The target is adenosylcobinamide kinase from Eubacteriales, an enzyme of vitamin B12 metabolism. The site is a patch built largely from loops, where hydrophobic side chains lie among glutamates and lysines.

Target sequence: MILIIGGNSQGKLQFAQEMLQIENEMISDGGTCQLEEAFEKPLLNNLHLLISRLKQQGLDPYSFIEQGIENKPEITIICDELGLGVVPIDREERELQELTGRLLCDLARRAAQVYRVHCSIPVKIKG

The starting design is a 65-residue minibinder with two helices: NQREIKITLIIALIRWAISLIRRIIRNIREAMRHGLSREIRRKIMRDIRALMRAIRAIMRLIAQL

Structure prediction before any mutation:
Amino acid sequence: MILIIGGNSQGKLQFAQEMLQIENEMISDGGTCQLEEAFEKPLLNNLHLLISRLKQQGLDPYSFIEQGIENKPEITIICDELGLGVVPIDREERELQELTGRLLCDLARRAAQVYRVHCSIPVKIKG
Amino acid sequence: NQREIKITLIIALIRWAISLIRRIIRNIREAMRHGLSREIRRKIMRDIRALMRAIRAIMRLIAQL
Repeated sequence: MILIIGGNSQGKLQFAQEMLQIENEMISDGGTCQLEEAFEKPLLNNLHLLISRLKQQGLDPYSFIEQGIENKPEITIICDELGLGVVPIDREERELQELTGRLLCDLARRAAQVYRVHCSIPVKIKG
Repeated sequence: NQREIKITLIIALIRWAISLIRRIIRNIREAMRHGLSREIRRKIMRDIRALMRAIRAIMRLIAQL
């Protein structure tokens, strides 16, 4: 598994597409995809949005994501780093931010390669 | 390293192709049992087009190895 992280709008998807030479048809959007199809394609973008949708439906994001990756160990996953220096007022937003952060730590431990993208500059931090 | 990335993507595309084939077969069986609705036909055709693109991408990447 390859994990790509960074702040919102830092160029993560463009980096992934250039590195992997992936066409748009090979990308799942975590914000809009059918939940059952989230891990089918070679690249899953916006994992943070998928986590939010799973939580809203009362599903366990840990179990859902673990099952998805278990069958697709070669997948590339892109996720925003949420709340870099901003503390949300809303309790649900804080809980989602903390959940996403814990999930990213778990995914980074499992990933063969981890990239962090800041202002379109990728840095390989694992692998 | 670029070779390893291409091999990883080829394997991911093969897994996607297998998933598409499995879903195409499932939807064809659904159409045989309950009739070919416009919705089921659209899903089957979408998945066939995606499968053809996946196969083409696999062949292109293998040729670059």

Helix 1 of the binder runs from target Met19 and Leu20, past Pro42 and Glu74, to Glu37 and Glu40. Helix 2 lies alongside it, reaching target Glu25, Met26 and Glu37. All structures and binding changes here are computed, not measured in the lab. Each step edits the current lead, meaning the best design so far, and is judged against it.

Step 1. True or false: p.Trp16Phe + p.Ala57Leu + p.Gln64Phe would boost the binder's predicted affinity.

Result: False; predicted affinity falls sharply, and the starting design stays the lead. In that design, Trp16 on helix 1 rests against target Met26, Glu40, Lys41 and Pro42. On helix 2, Ala57 meets target Met26 and Gln64 grazes target Gln21. The variant cannot be placed reliably on the target. A smaller ring at 16 or crowding at 57 could be responsible, but the edits' effects cannot be separated.

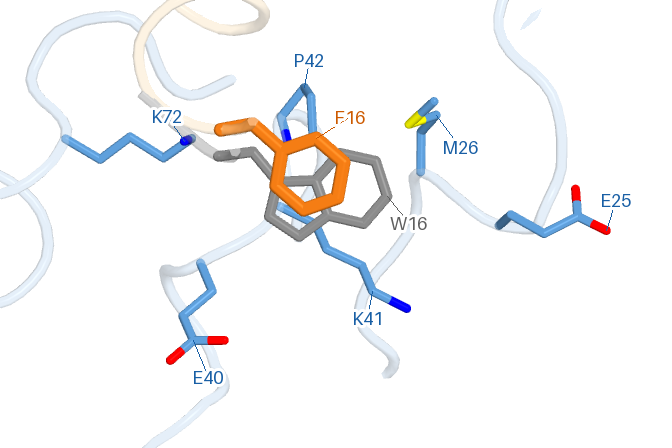
The p.Trp16Phe edit, with the old side chain in gray, the new one in orange, and target residues including Met26, Glu40, Lys41 and Pro42 in blue. These views use one predicted model apiece and draw its polar contacts as dashes; only those that persist from model to model count as bonds in the text.

Step 2. Is p.Thr8Ser predicted to strengthen or weaken binding?

Result: Neither; predicted binding stays about the same, and the edit is not kept. Thr8 on helix 1 leans on target Glu74, which serine, lacking the methyl group, only brushes. Binder Arg15 gives up packing against target Lys72 and Glu74 but gains a hydrogen bond to the Asn71 backbone, so the changes may cancel.

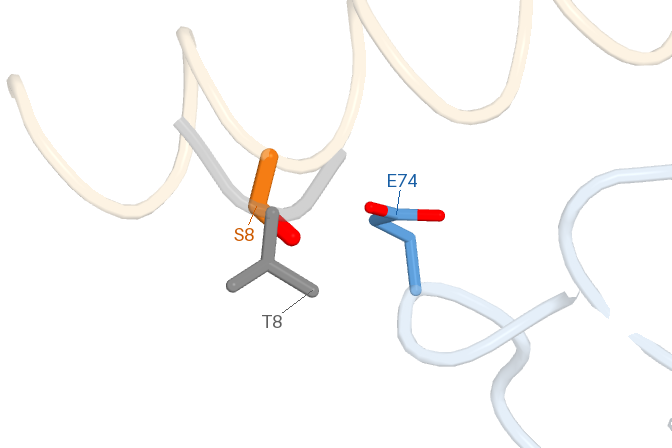
The p.Thr8Ser edit beside target Glu74.

Step 3. What happens to binding if we go with p.Leu13Asp?

Result: Predicted binding gets much weaker, so leucine stays. Leu13 on helix 1 covers target Met26 and Pro42, whereas the aspartate variant has no dependable bound arrangement. The likely problem is the cost of pulling a charge out of water and setting it against nonpolar side chains.

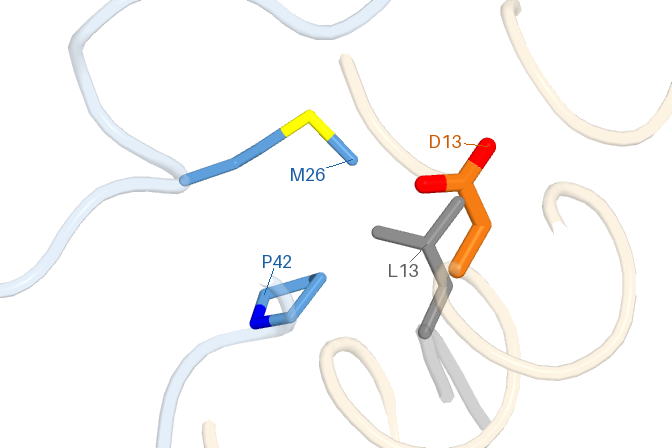
The p.Leu13Asp edit with target Met26 and Pro42.

Step 4. With p.Arg23Met, does the binder become less sticky toward the target?

Result: Yes, it is predicted to be far less sticky, and the edit is dropped. Arg23 on helix 1 forms salt bridges with target Glu37 and Glu40. Methionine is long but uncharged, and with it the binder's placement becomes uncertain. This suggests that charge pairing helps anchor the helix.

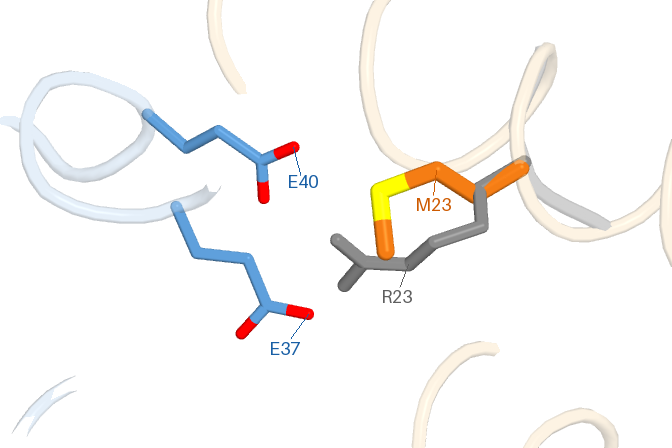
The p.Arg23Met edit, overlaid on the earlier design's pose, with target Glu37 and Glu40.

Step 5. Should we prioritize p.Trp16Asp when choosing which binders to make?

Result: No, deprioritize it; predicted binding falls steeply. Tryptophan's broad ring spans target Met26 and the stretch from Glu40 to Pro42, and with aspartate no convincing complex emerges. Aspartate offers little surface and may be repelled by target Glu40. Unlike step 1, this ties the loss to position 16 alone.

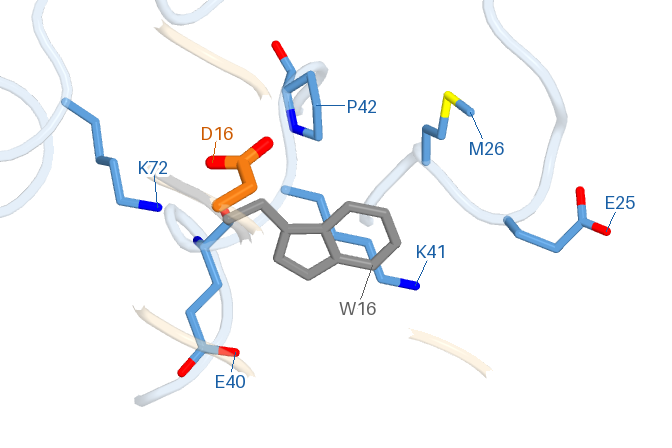
The p.Trp16Asp edit, overlaid on the earlier design's pose, near target Met26, Glu40, Lys41 and Pro42.

Step 6. Assume p.Ile11Lys is introduced. Is binding predicted to drop?

Result: No, it is predicted to rise a great deal, and this variant becomes the current lead. Both isoleucine and lysine at this helix 1 position lie against target Glu74. Lysine plausibly adds attraction to the acidic surface and suits a partly exposed spot, although it forms no modelled salt bridge. Elsewhere, binder Arg15 gains a hydrogen bond to the target Asn71 backbone, Arg23 settles against target Glu37, and Ile5 takes over from Leu9 in touching target Leu20.

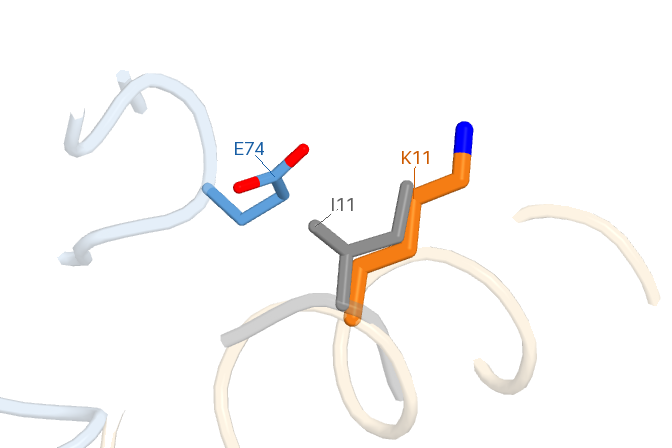
The p.Ile11Lys edit beside target Glu74.

Step 7. True or false: p.Arg23Met + p.Arg60Glu + p.Gln64Arg would raise predicted affinity.

Result: False; predicted affinity plunges, and none of the edits is kept. In the current lead, Arg23 pairs with target Glu37 and Glu40, Arg60 on helix 2 pairs with target Glu23, and Gln64 skims target Gln21. The variant's position is too uncertain to assign contacts. Step 4 suggests that losing Arg23 could be enough, while reversing the charge at 60 may add repulsion.

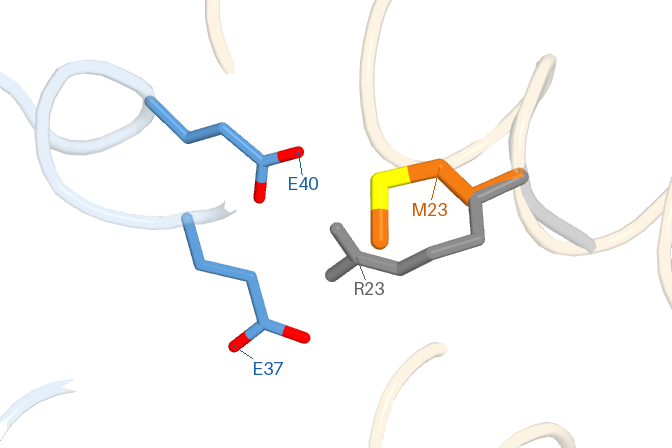
The p.Arg23Met edit from this combination, overlaid on the earlier design's pose, with target Glu37 and Glu40.

Step 8. Is p.Ala50Asp predicted to strengthen or weaken binding?

Result: It is predicted to strengthen it, so the current lead now carries Lys11 and Asp50. Ala50 on helix 2 has no lasting contact with the target, and aspartate only just reaches target Glu25 and Lys41. Binder Ala12 gains a backbone hydrogen bond to target Lys72, Arg53 gains a salt bridge to target Glu23, and Leu9 replaces Ile5 against target Leu20. Meanwhile, Leu13 lets go of target Met26 and Arg15 of target Asn71. The benefit may come from this resettling or from attraction to target Lys41.

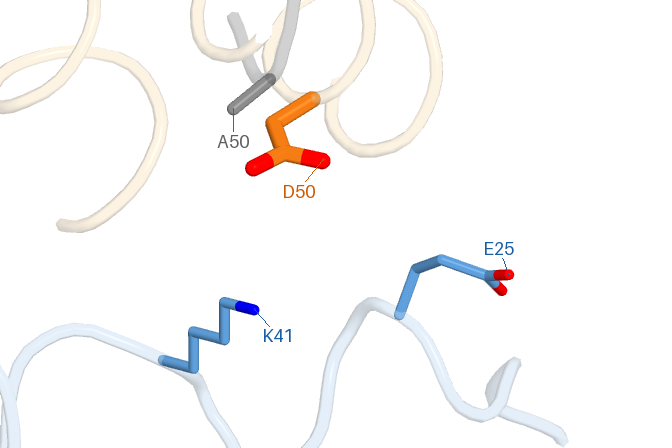
The p.Ala50Asp edit with target Glu25 and Lys41.

Step 9. What happens to binding with p.Ser19Tyr?

Result: Predicted binding becomes far weaker, and serine stays. Ser19 on helix 1 hydrogen-bonds to target Glu40. Tyrosine instead presses against target Glu37 and Glu40, and binder Arg23 loses its salt bridge to Glu40. Trp16 also leaves target Met26, and Arg15 leaves target Pro73. The ring seems to make room for itself at the expense of more useful neighbors.

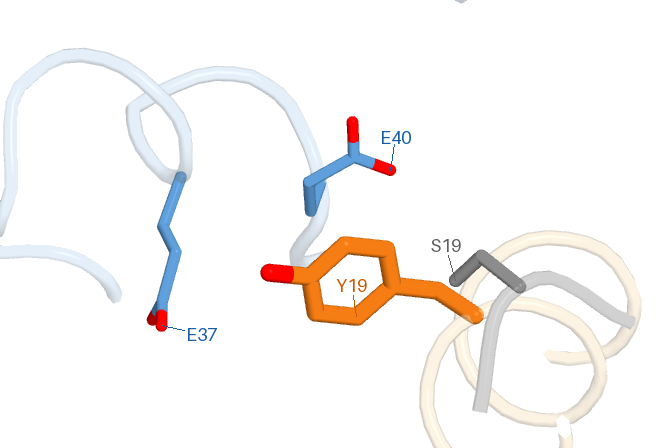
The p.Ser19Tyr edit with target Glu37 and Glu40.

Step 10. Does p.Ile5Tyr make the binder less sticky?

Result: No, it is predicted to be about equally sticky, and the current lead stands. Ile5, early in helix 1, touches target Met19. Tyrosine keeps that contact, extends to target Leu20 and Gln113, and hydrogen-bonds to Gln113 and Tyr115. However, binder Arg53 loses its salt bridge to target Glu23, and Ala57 comes off target Met26. Those losses may offset the gains, and exposed hydrogen bonds often add little because water competes for them.

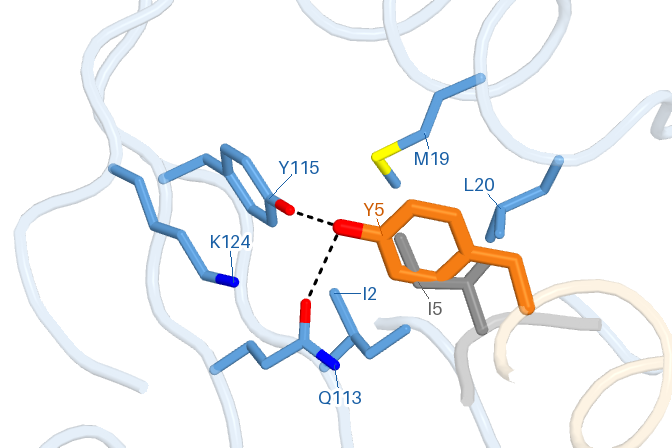
The p.Ile5Tyr edit near target Met19, Leu20, Gln113 and Tyr115.

Step 11. Does p.Gln64Ser deserve priority among binders to make?

Result: Not particularly; predicted binding is essentially unchanged, so Gln64 stays. At the end of helix 2, glutamine lightly touches target Gln21, while serine makes no consistent contact. Binder Arg60 also loses its hydrogen bond to the Gln21 backbone, suggesting that these peripheral contacts contribute little.

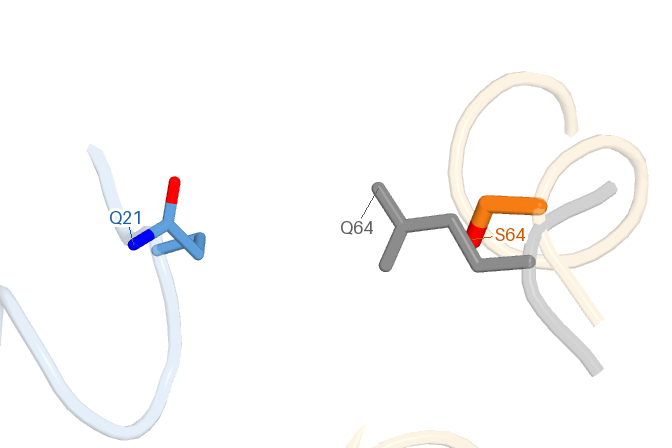
The p.Gln64Ser edit beside target Gln21.

Step 12. Suppose we introduce p.Leu9Tyr. Is binding predicted to drop?

Result: Yes, it is predicted to drop, and leucine is retained. Either side chain on helix 1 sits against target Leu20, Ile22 and Pro42. With tyrosine, though, binder Ala12 loses its backbone hydrogen bond to target Lys72, and Arg15 loses packing with target Pro73 and Glu74. The larger ring may shift the helix, and new contacts, such as binder Leu13 with target Met26, apparently do not compensate.

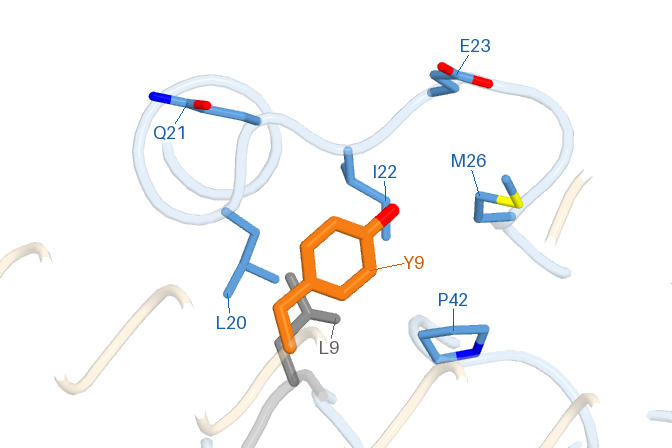
The p.Leu9Tyr edit near target Leu20, Ile22 and Pro42.

Step 13. True or false: p.Asn1Gln + p.Lys11Thr + p.Arg60Gln would boost predicted affinity.

Result: False; predicted affinity goes down, and the current lead holds. At the binder's tip, Asn1 grazes target Gln113 and Lys124, and glutamine grazes only Lys124. Thr11 still meets target Glu74, but Gln60 lacks the hydrogen bonding of Arg60 to target Gln21. Removing positive charge near an acidic surface is a plausible cause that agrees with step 6, though no single edit can be blamed.

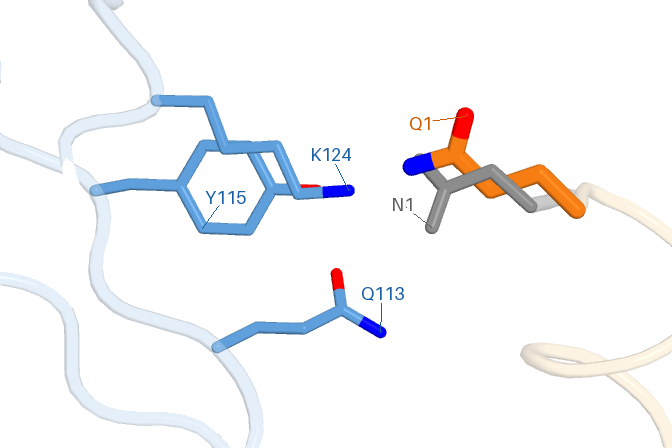
The p.Asn1Gln edit with target Gln113, Tyr115 and Lys124.

Step 14. Is p.Arg15Leu expected to strengthen or weaken binding?

Result: It is expected to weaken it, so arginine stays. Arg15 on helix 1 lies along target Lys72, Pro73 and Glu74 and forms a salt bridge with Glu74. Leucine reaches only Lys72, and binder Ala12 loses its backbone hydrogen bond there. This loop appears to reward arginine's length and charge.

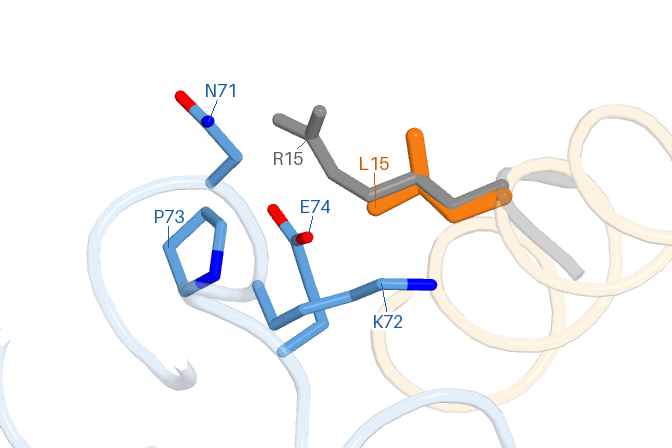
The p.Arg15Leu edit with target Asn71, Lys72, Pro73 and Glu74.

Step 15. What happens to binding if we go with p.Thr8Ser + p.Lys43Leu + p.Leu61Thr?

Result: Predicted binding improves, and all three edits enter the current lead. Ser8 touches target Glu74 more lightly than threonine does, and positions 43 and 61 on helix 2 have no stable target contact before or after. The contacts do not explain the gain. On its own in an earlier lead, p.Thr8Ser makes little difference, so the credit stays with the combination.

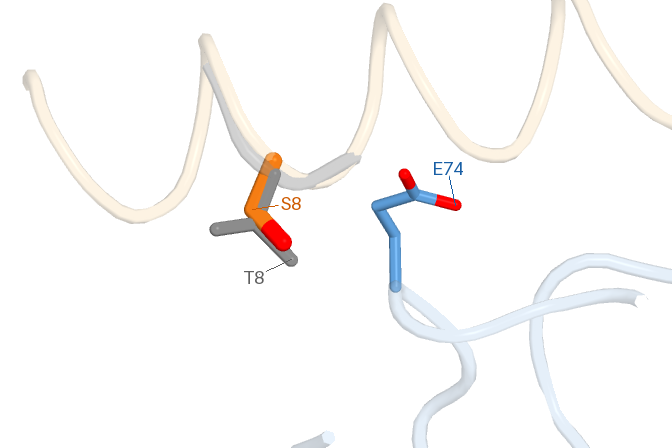
The p.Thr8Ser edit from this combination, beside target Glu74.

Step 16. With p.Leu13Tyr, does the binder become less sticky?

Result: Yes, it is predicted to be less sticky, and the edit is set aside. In the current lead, Leu13 rests on target Pro42. Tyrosine also reaches target Met26, but binder Leu9 loses its own contact with Pro42. Together with step 3, this suggests that position 13 suits a nonpolar side chain of moderate size.

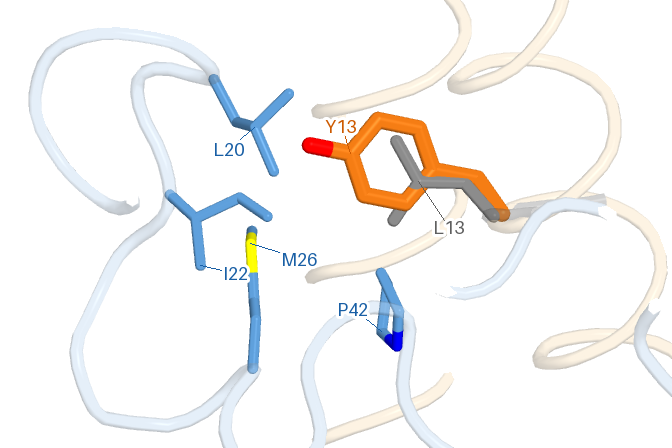
The p.Leu13Tyr edit with target Leu20, Ile22, Met26 and Pro42.

Step 17. Should we prioritize making p.Arg23His?

Result: No, pass it over; predicted binding falls a long way. Histidine touches and hydrogen-bonds to target Glu40, but arginine's salt bridges to target Glu37 and Glu40 are gone. Histidine is shorter and mostly uncharged at neutral pH, so, as with methionine, the missing charge is the likely cause.

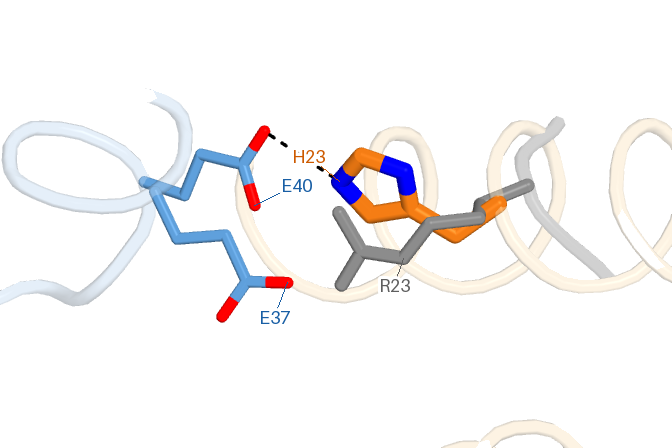
The p.Arg23His edit with target Glu37 and Glu40.

Step 18. Assume p.Arg46Lys is introduced. Is binding predicted to drop?

Result: Yes, it is predicted to drop sharply, and arginine stays. Arg46 on helix 2 forms a salt bridge with target Glu37, while lysine makes no persistent contact. More distant contacts go too, including the backbone hydrogen bond from binder Ala12 to target Lys72. Since the charge is unchanged, arginine's longer reach and broad guanidinium group probably matter here.

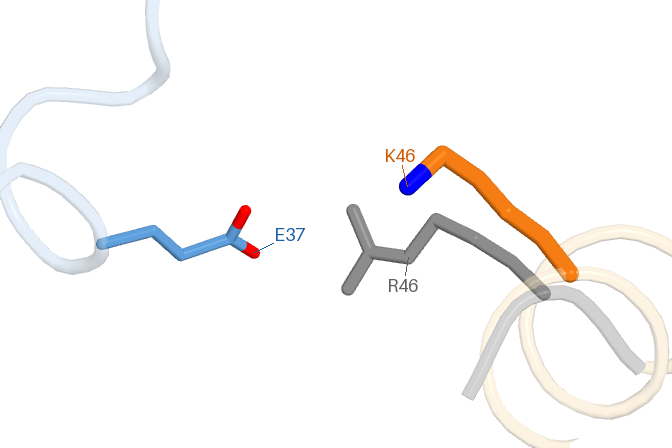
The p.Arg46Lys edit beside target Glu37.

The best design overall is the lead from step 15, which is predicted to bind far better than the start and has a confidently modelled interface. It carries p.Thr8Ser + p.Ile11Lys + p.Lys43Leu + p.Ala50Asp + p.Leu61Thr.

Final sequence: NQREIKISLIKALIRWAISLIRRIIRNIREAMRHGLSREIRRLIMRDIRDLMRAIRAIMRTIAQL

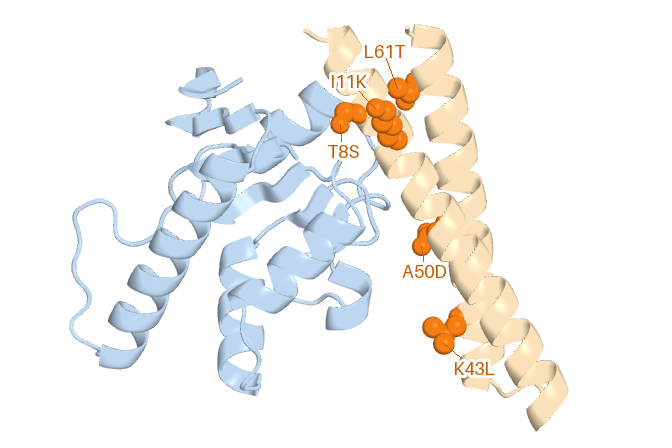
The whole final complex, with the target in pale blue, the binder in pale orange, and side chains that differ from the start as orange spheres.

For this target, the predictions favor a hydrophobic center flanked by positive charge. On the binder, Leu9, Ala12, Leu13 and Trp16 gather around target Pro42, with medium-sized nonpolar side chains preferred at 9 and 13 and a large aromatic ring at 16. Around them, the predictions favor arginine at 23 and 46 for the acidic patch of target Glu37 and Glu40, and Lys11 and Arg15 facing target Glu74. They also favor a small polar residue at 19 and aspartate at 50, while Ser8, Leu43 and Thr61 are supported only as a set.

The predictions argue against aspartate in the hydrophobic center, tyrosine at 9, 13 or 19, and replacing the arginines at 15, 23 or 46, where even lysine at 46 is costly. Binder positions 5 and 64 look more forgiving, but extra contacts alone are no reason to expect tighter binding.